# Reshaping a nanobody against an HNH endonuclease

A tyrosine on a helix of the HNH endonuclease from *Turneriella parva* rests against the framework of our starting nanobody, marking the site we will explore. The target sequence may represent just one domain of the protein. All structures and outcomes here are computed by a model, and none is measured in an assay.

Target: MFYSLMGSGDSYKFTAKDFYTLLDKQQYRCRLSGRELTPENTDGEHILPLELGGQHQPENICLVVRDVARLKRHLTEQAVVELCYDILKNRGLEFDFNVSKVS

Starting nanobody: QVQLQESGGGLVQAGGSLRLSCAASGRTDSIEEMGWFRQAPGKEREFVAAIDVDDGITNYADSVKGRFTISRDNAKNTVYLQMNSLKPEDTAVYYCAAFIESGGRFFRPYWGQGTQVTVSS

Predicted starting complex, target first:
Amino acid sequence: MFYSLMGSGDSYKFTAKDFYTLLDKQQYRCRLSGRELTPENTDGEHILPLELGGQHQPENICLVVRDVARLKRHLTEQAVVELCYDILKNRGLEFDFNVSKVS
Amino acid sequence: QVQLQESGGGLVQAGGSLRLSCAASGRTDSIEEMGWFRQAPGKEREFVAAIDVDDGITNYADSVKGRFTISRDNAKNTVYLQMNSLKPEDTAVYYCAAFIESGGRFFRPYWGQGTQVTVSS
């Protein structure tokens, strides 16, 4: 039986081996926050959400900490970063953060 | 909610064997794959073996191929890891894992508490 010869979009299943391979590729760090991935805090996520036309394919899957997954939901990575910057720009000083854009 | 309970760990001489068990309970209907990972002191948790609950296809890390065998009972809520020809390098905490579809749009792994396997030379 040769399951890997089927079209990846129709038959792709994210496995435990895929999970481990991705963990290693990400060096056990959350794709967005850089926080350490632990057994208790790791979620798999689509980089481009399915609701926005993303596909369930290996290239569109990453690992993040659960809190990041909840924050990202249906947003693109760009949108999440911009939202986090806006929050820090508006309220960051109250929490001892001072941020600025490169440009 | 899925709960995983490992058992069968212990101390064994090199060349010996152990059989680990993992019983799943709770909302087990969504489990798509079950498996074992291990973590030695000072090292990252690494994949050991997994079995697909639907078609029974197995996968193994290269370091354990030919020595370890994963299987699932007829009830399909318990997986076993038969570990033969054990080496000191197999010493680790062994974790059962279940991969299920979650409301997070993608799969979330569920883990047991771990069982210690110590292989003495």
């Amino acid at each position: 039986m040769f399951y890997s010869l089927m079209g990846s979009g129709d038959s792709y299943k994210f496995t435990a081996k895929d999970f481990y391979t991705l963990l290693d590729k990400q060096q056990y760090r959350c794709r967005l926050s850089g926080r350490e991935l632990t057994p208790e805090n790791t979620d798999g996520e689509h980089i481009l959400p399915l609701e926005l036309g993303g596909q369930h394919q290996p290239e569109n899957i990453c690992l993040v900490v659960r809190d990041v997954a909840r924050l990202k939901r249906h947003l693109t990575e760009q949108a999440v970063v911009e939202l986090c910057y806006d929050i820090l720009k508006n309220r960051g000083l109250e929490f001892d953060f001072n941020v600025s854009k490169v440009s | 909610q899925v709960q995983l309970q490992e058992s069968g760990g212990g101390l064994v001489q090199a060349g010996g064997s152990l059989r680990l068990s993992c019983a799943a309970s709770g909302r087990t209907d969504s489990i798509e794959e079950m498996g074992w990972f291990r973590q030695a002191p000072g090292k990252e948790r690494e994949f050991v073996a997994a079995i697909d609950v639907d078609d029974g296809i197995t996968n193994y890390a290269d370091s354990v191929k030919g020595r370890f065998t994963i299987s699932r009972d007829n009830a399909k809520n318990t997986v076993y890891l038969q570990m033969n020809s054990l080496k000191p390098e197999d010493t680790a905490v062994y974790y059962c894992a279940a991969f299920i579809e979650s409301g997070g749009r993608f799969f979330r792994p569920y883990w047991g508490q771990g069982t210690q396997v110590t292989v003495s030379s």

Residues are numbered sequentially along each chain, without an antibody numbering scheme. The tyrosine is target Y20, covered by binder F37, E46 and F47. Binder E32 and D52 form salt bridges with target K13, while CDR3 reaches across target F14, F19, D43 and G44. Every swap is in the binder, and each mutant is compared with the best design so far.

## 1. E101W and G104M

Together, these CDR3 swaps are predicted to strengthen binding. Neither original residue holds a steady contact. Now W101 packs against target F14, H46, H56 and I61, and M104 meets target M6, L50 and H56.

A broad indole and a flexible, nonpolar methionine plausibly suit this patch of rings and aliphatic side chains, though this mutant cannot divide the credit between them. Both swaps are carried forward.

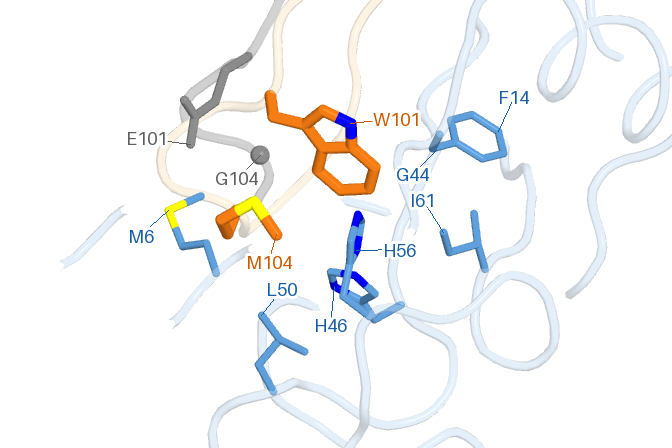
E101W and G104M near target M6, F14, H46, L50, H56 and I61, with old side chains in gray, new ones in orange and target residues in blue. Here and below, any dashes link polar atoms that lie close in one sampled model; the text counts only contacts that most of the models share.

## 2. P109D

P109D, in CDR3, is expected to give a weaker binder. The proline packs on target F19, whereas aspartate hydrogen-bonds to target Y20. The pose shifts, and although W101 gains contacts, framework residues F37, E44 and E46 lose some of theirs. The new bond probably cannot repay the loss of proline's nonpolar surface and backbone rigidity. P109 stays.

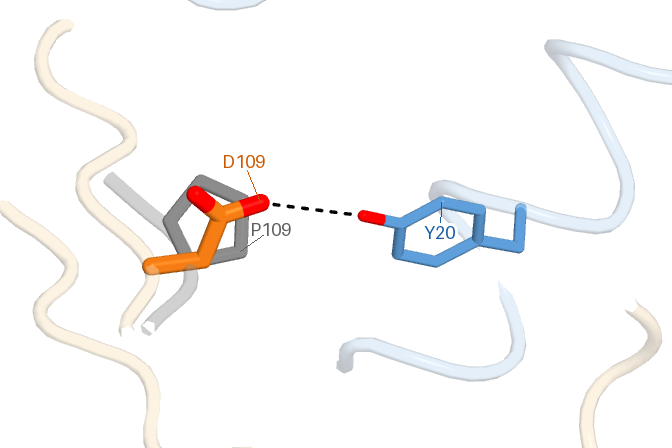
P109D beside target Y20, with the old binder laid onto the new pose.

## 3. D55S and F99G

This pair comes out behind in the prediction. Position 55, in CDR2, has no steady contact with either side chain. In CDR3, glycine gives up F99's packing on target A16, and W101 slips away from target H46, H56 and I61. Removing the ring may loosen the loop, but the two swaps are not tested separately. Neither is kept.

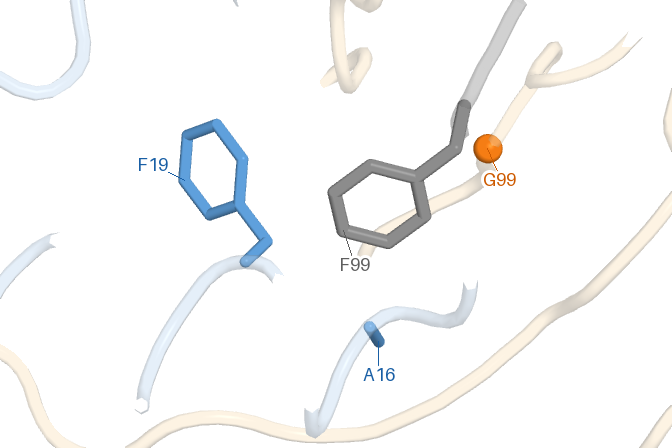
F99G next to target A16 and F19.

## 4. A50L and F99Y

With A50L in CDR2 and F99Y in CDR3, the nanobody is predicted to bind far worse. Beforehand, A50 only grazes target A16 and F99 packs on it. Afterward, the model cannot place the binder with confidence. Both swaps add bulk near the same alanine, so crowding is a possible cause, and either could be responsible. Both are dropped.

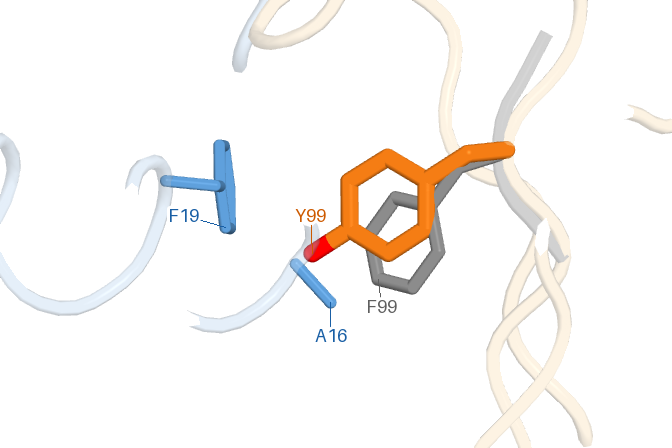
F99Y near target A16 and F19, with the mutant laid onto the earlier design's pose.

## 5. F107L

The CDR3 mutant F107L scores below the best design so far. Like phenylalanine, leucine packs on target F14, F19 and G44 and keeps the backbone-to-backbone hydrogen bond with G44. Binder R105 even gains a hydrogen bond to target H74. The contacts do not explain the decline, although a flat ring may fit the target's phenylalanines more closely. The swap is discarded.

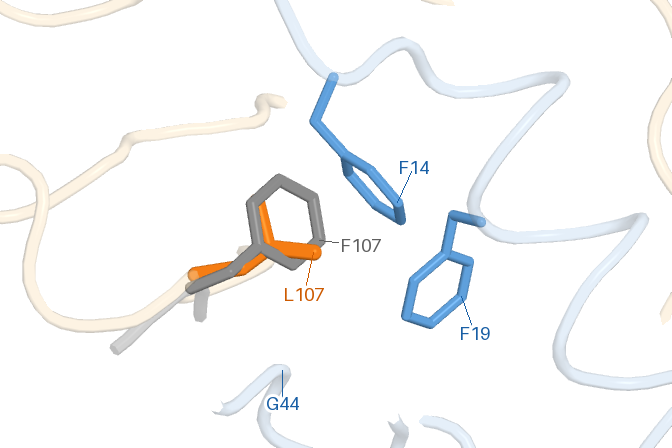
F107L among target F14, F19 and G44.

## 6. W101L

W101L is predicted to weaken binding sharply. Tryptophan spans target F14, H46, H56 and I61, while leucine holds no steady contact. Being hydrophobic is apparently not enough here, and the position seems to need the indole's reach and breadth. This single swap supports a real role for W101, which remains in place.

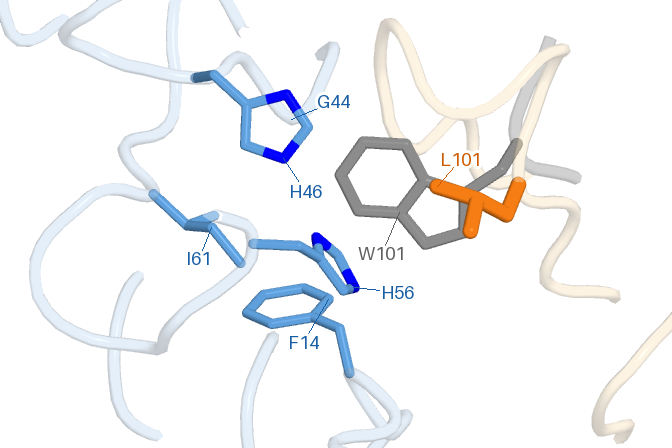
W101L facing target F14, G44, H46, H56 and I61.

## 7. R108W

Introducing R108W into CDR3 puts the design far behind in the prediction. The arginine forms a salt bridge with target D43 and packs against target R66, despite their like charges. Tryptophan cannot supply that bridge, but the mutant has no reliable pose, so its contacts cannot be read. R108 is retained.

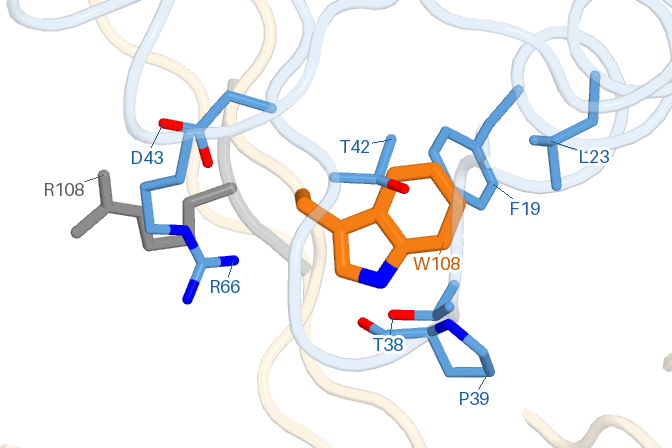
R108W near target P39, T42, D43 and R66, with the mutant laid onto the earlier design's pose.

## 8. R108K

The R108K mutant is expected to be a weaker binder. Lysine preserves the positive charge, yet holds neither the bridge to target D43 nor the packing on target R66. The pose shifts and some framework contacts fall away. Taken with R108W, this suggests that arginine's length and flat guanidinium group matter in addition to its charge. Lysine is not adopted.

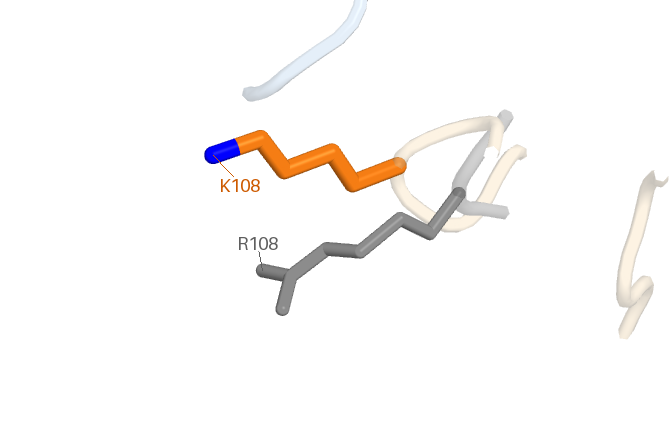
R108K with the old binder laid onto the new pose and no target residue close enough to be drawn.

## 9. F99R and F106Y

These two CDR3 swaps are predicted to weaken binding greatly. In the best design so far, F99 packs on target A16 and F106 only brushes target D43 and G44. The mutant yields no trustworthy pose. Placing a charge against a nonpolar patch could be costly, but F106Y may also contribute. The pair is set aside.

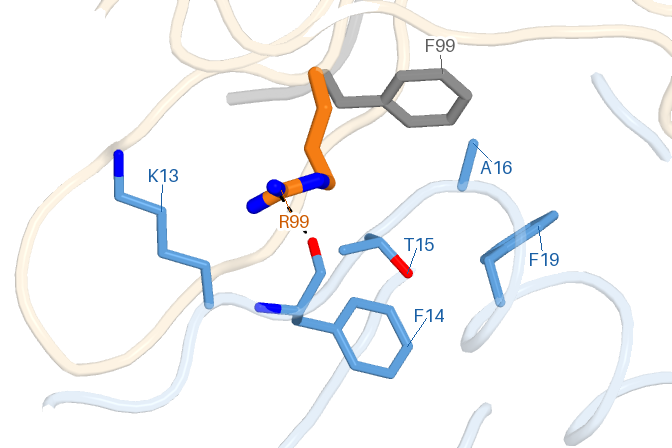
F99R near target K13, F14, T15, A16 and F19.

## 10. E33D and F99R

Combining E33D in CDR1 with F99R also scores far below the best design so far. Binder E33 packs on target T15 and hydrogen-bonds to the backbone of target A16, which a shorter aspartate might struggle to reach. Again the model finds no dependable placement. F99R is common to this mutant and the previous one, making it a suspect, though it is never tested alone. Neither swap is kept.

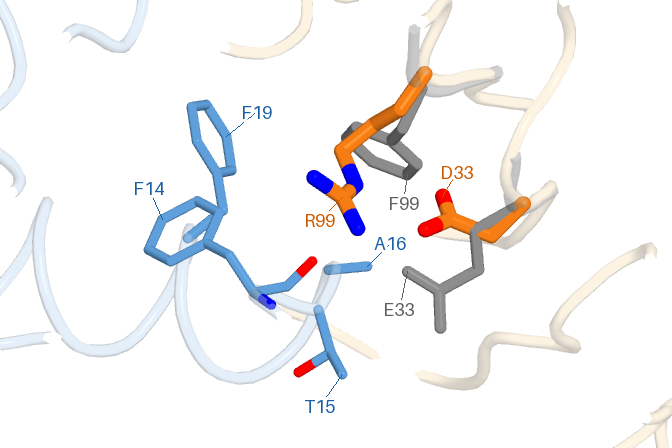
F99R and E33D near target F14, T15, A16 and F19, with the mutant laid onto the earlier design's pose.

## 11. F107Y

F107Y is predicted to bind better. Tyrosine preserves the packing on target F14, F19 and G44 and the backbone bond to G44, and adds a hydrogen bond to the backbone of target A16. Elsewhere, binder D55 gains a salt bridge with target K13 and N59 meets target K17, while F37 leaves target A16.

Keeping the ring while adding a polar tip may explain the gain, though the distant changes could share in it. Y107 joins the best design so far.

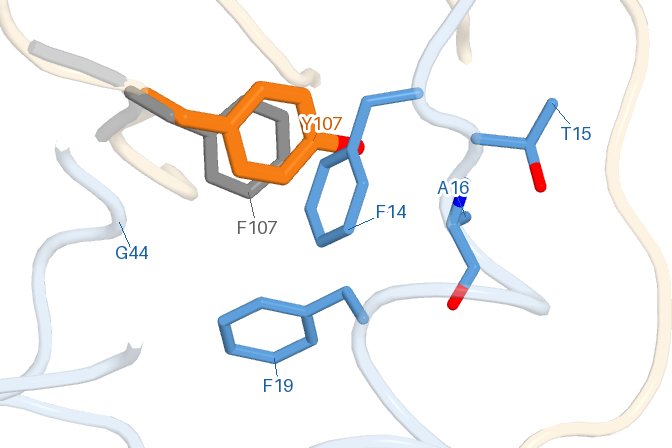
F107Y among target F14, T15, A16, F19 and G44.

## 12. R108W and P109S

This CDR3 pair is expected to make a much weaker binder. W108 still packs on target R66 but lacks the bridge to target D43. S109 only skims R66, giving up proline's backbone hydrogen bond to it and its packing on target F19. The pose shifts, with contacts also lost at binder D55, F99 and W101. Earlier single swaps at both positions fell behind in the prediction, so both may contribute here. Neither is carried forward.

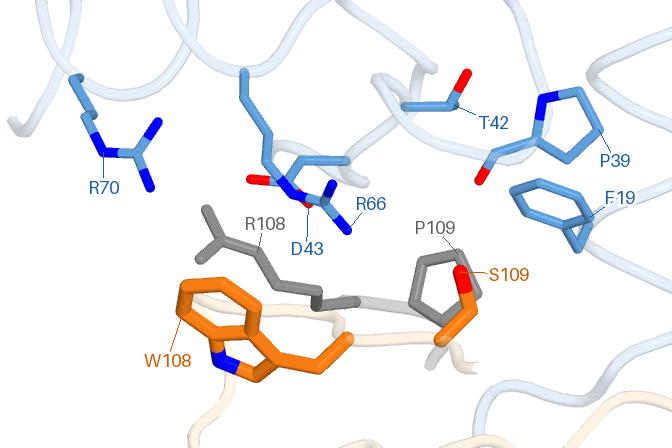
R108W and P109S near target F19, P39, D43, R66 and R70.

## 13. Y107Q

Y107Q comes out behind in the prediction. Glutamine holds none of tyrosine's contacts, not even the backbone bond to target G44, and binder R45 and D55 lose their salt bridges. Glutamine can form hydrogen bonds, but it lacks the ring that probably seats this position against target F14 and F19. Y107 stays.

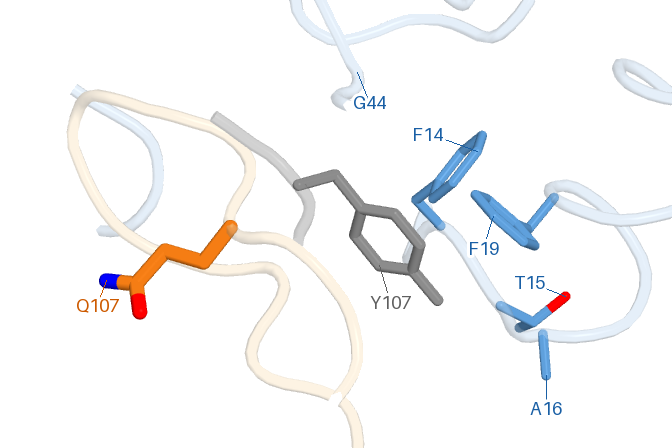
Y107Q beside target F14, T15, A16, F19 and G44.

## 14. D55Q

The nanobody carrying D55Q is predicted to bind much worse. Aspartate now bridges to target K13, whereas neutral glutamine makes no steady contact. Binder E32 picks up a salt bridge and a backbone hydrogen bond to K13, apparently without compensating. D55 had no partner in mutant 3, which shows why contacts need rechecking as a design changes. The aspartate is retained.

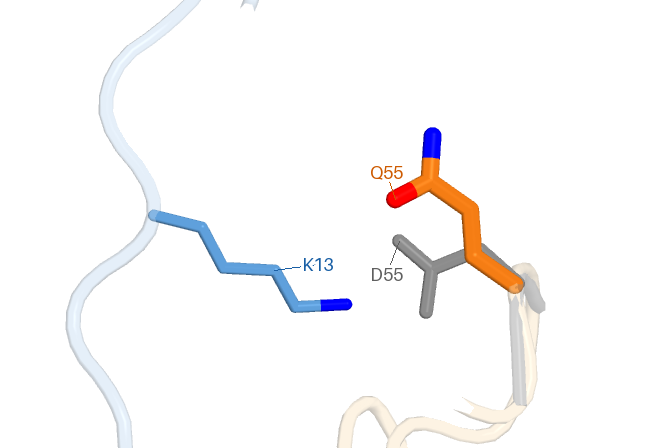
D55Q beside target K13.

## 15. F106T

F106T scores above the best design so far. Phenylalanine packs on target A69, while the smaller threonine packs on target D43. Binder E32 gains contact with target Y3, and R105 with target H74. A compact, polar side chain may sit more comfortably beside the acidic strand residue.

The hydrogen bonds from Y107 to target A16 and from P109 to target R66 disappear, so neither seems essential. T106 is carried forward.

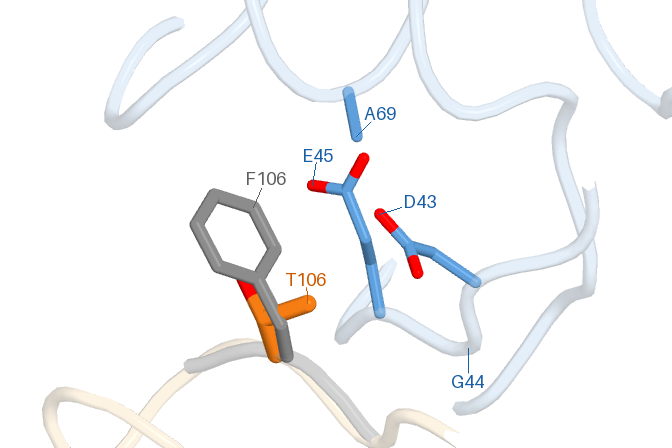
F106T near target D43, G44, E45 and A69.

## 16. M104L

M104L leaves predicted binding about the same. Methionine by now packs on target F2, L5 and M6, and leucine keeps F2 and L5. This nonpolar helix face appears to accept either side chain. With no clear gain, M104 stays.

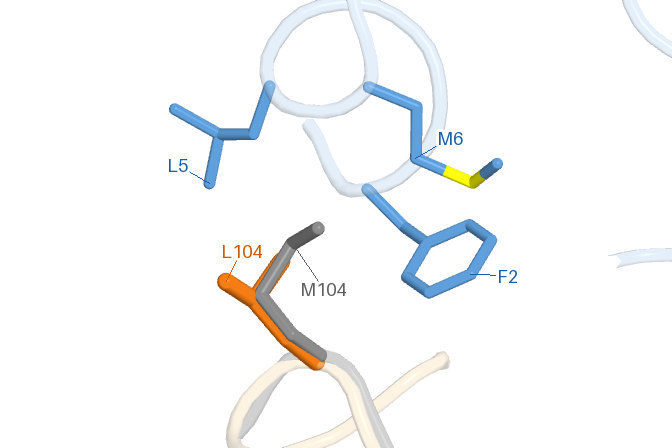
M104L against target F2, L5 and M6.

## The final design

The best design overall is mutant 15, carrying E101W, G104M, F106T and F107Y. It is predicted to bind far better than the starting nanobody, and the model is confident in its interface.

Final nanobody: QVQLQESGGGLVQAGGSLRLSCAASGRTDSIEEMGWFRQAPGKEREFVAAIDVDDGITNYADSVKGRFTISRDNAKNTVYLQMNSLKPEDTAVYYCAAFIWSGMRTYRPYWGQGTQVTVSS

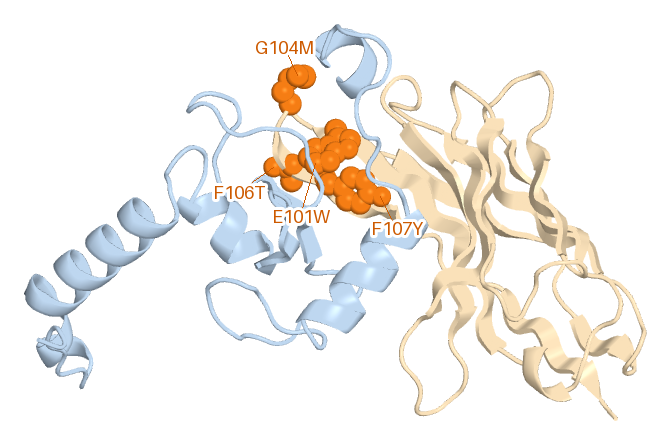
The whole final complex, with the target in pale blue, the binder in pale orange and side chains that differ from the start as orange spheres.

## What this target wants

The predictions favor a CDR3 that covers the target's rings and nonpolar patches. Binder position 101 prefers tryptophan, which finally rests against target F2, Y3, F14, H46 and H56 and hydrogen-bonds to Y3. Position 107 prefers an aromatic against target F14 and F19, with tyrosine ahead of phenylalanine. Position 104 accepts methionine or leucine, threonine beats phenylalanine at 106, and proline suits 109.

The favored charges are specific: arginine at binder 108 for target D43, and aspartate at binder 55, alongside D52, for target K13. Framework packing around target Y20 and P39 persists in the final model, though it is not tested directly.

The predictions argue against shrinking W101, removing the ring at 107, neutralizing D55, or replacing P109 or R108, even when lysine preserves the latter's charge. Keeping F99 against target A16 and F19 also looks prudent, although every replacement there comes with a second swap.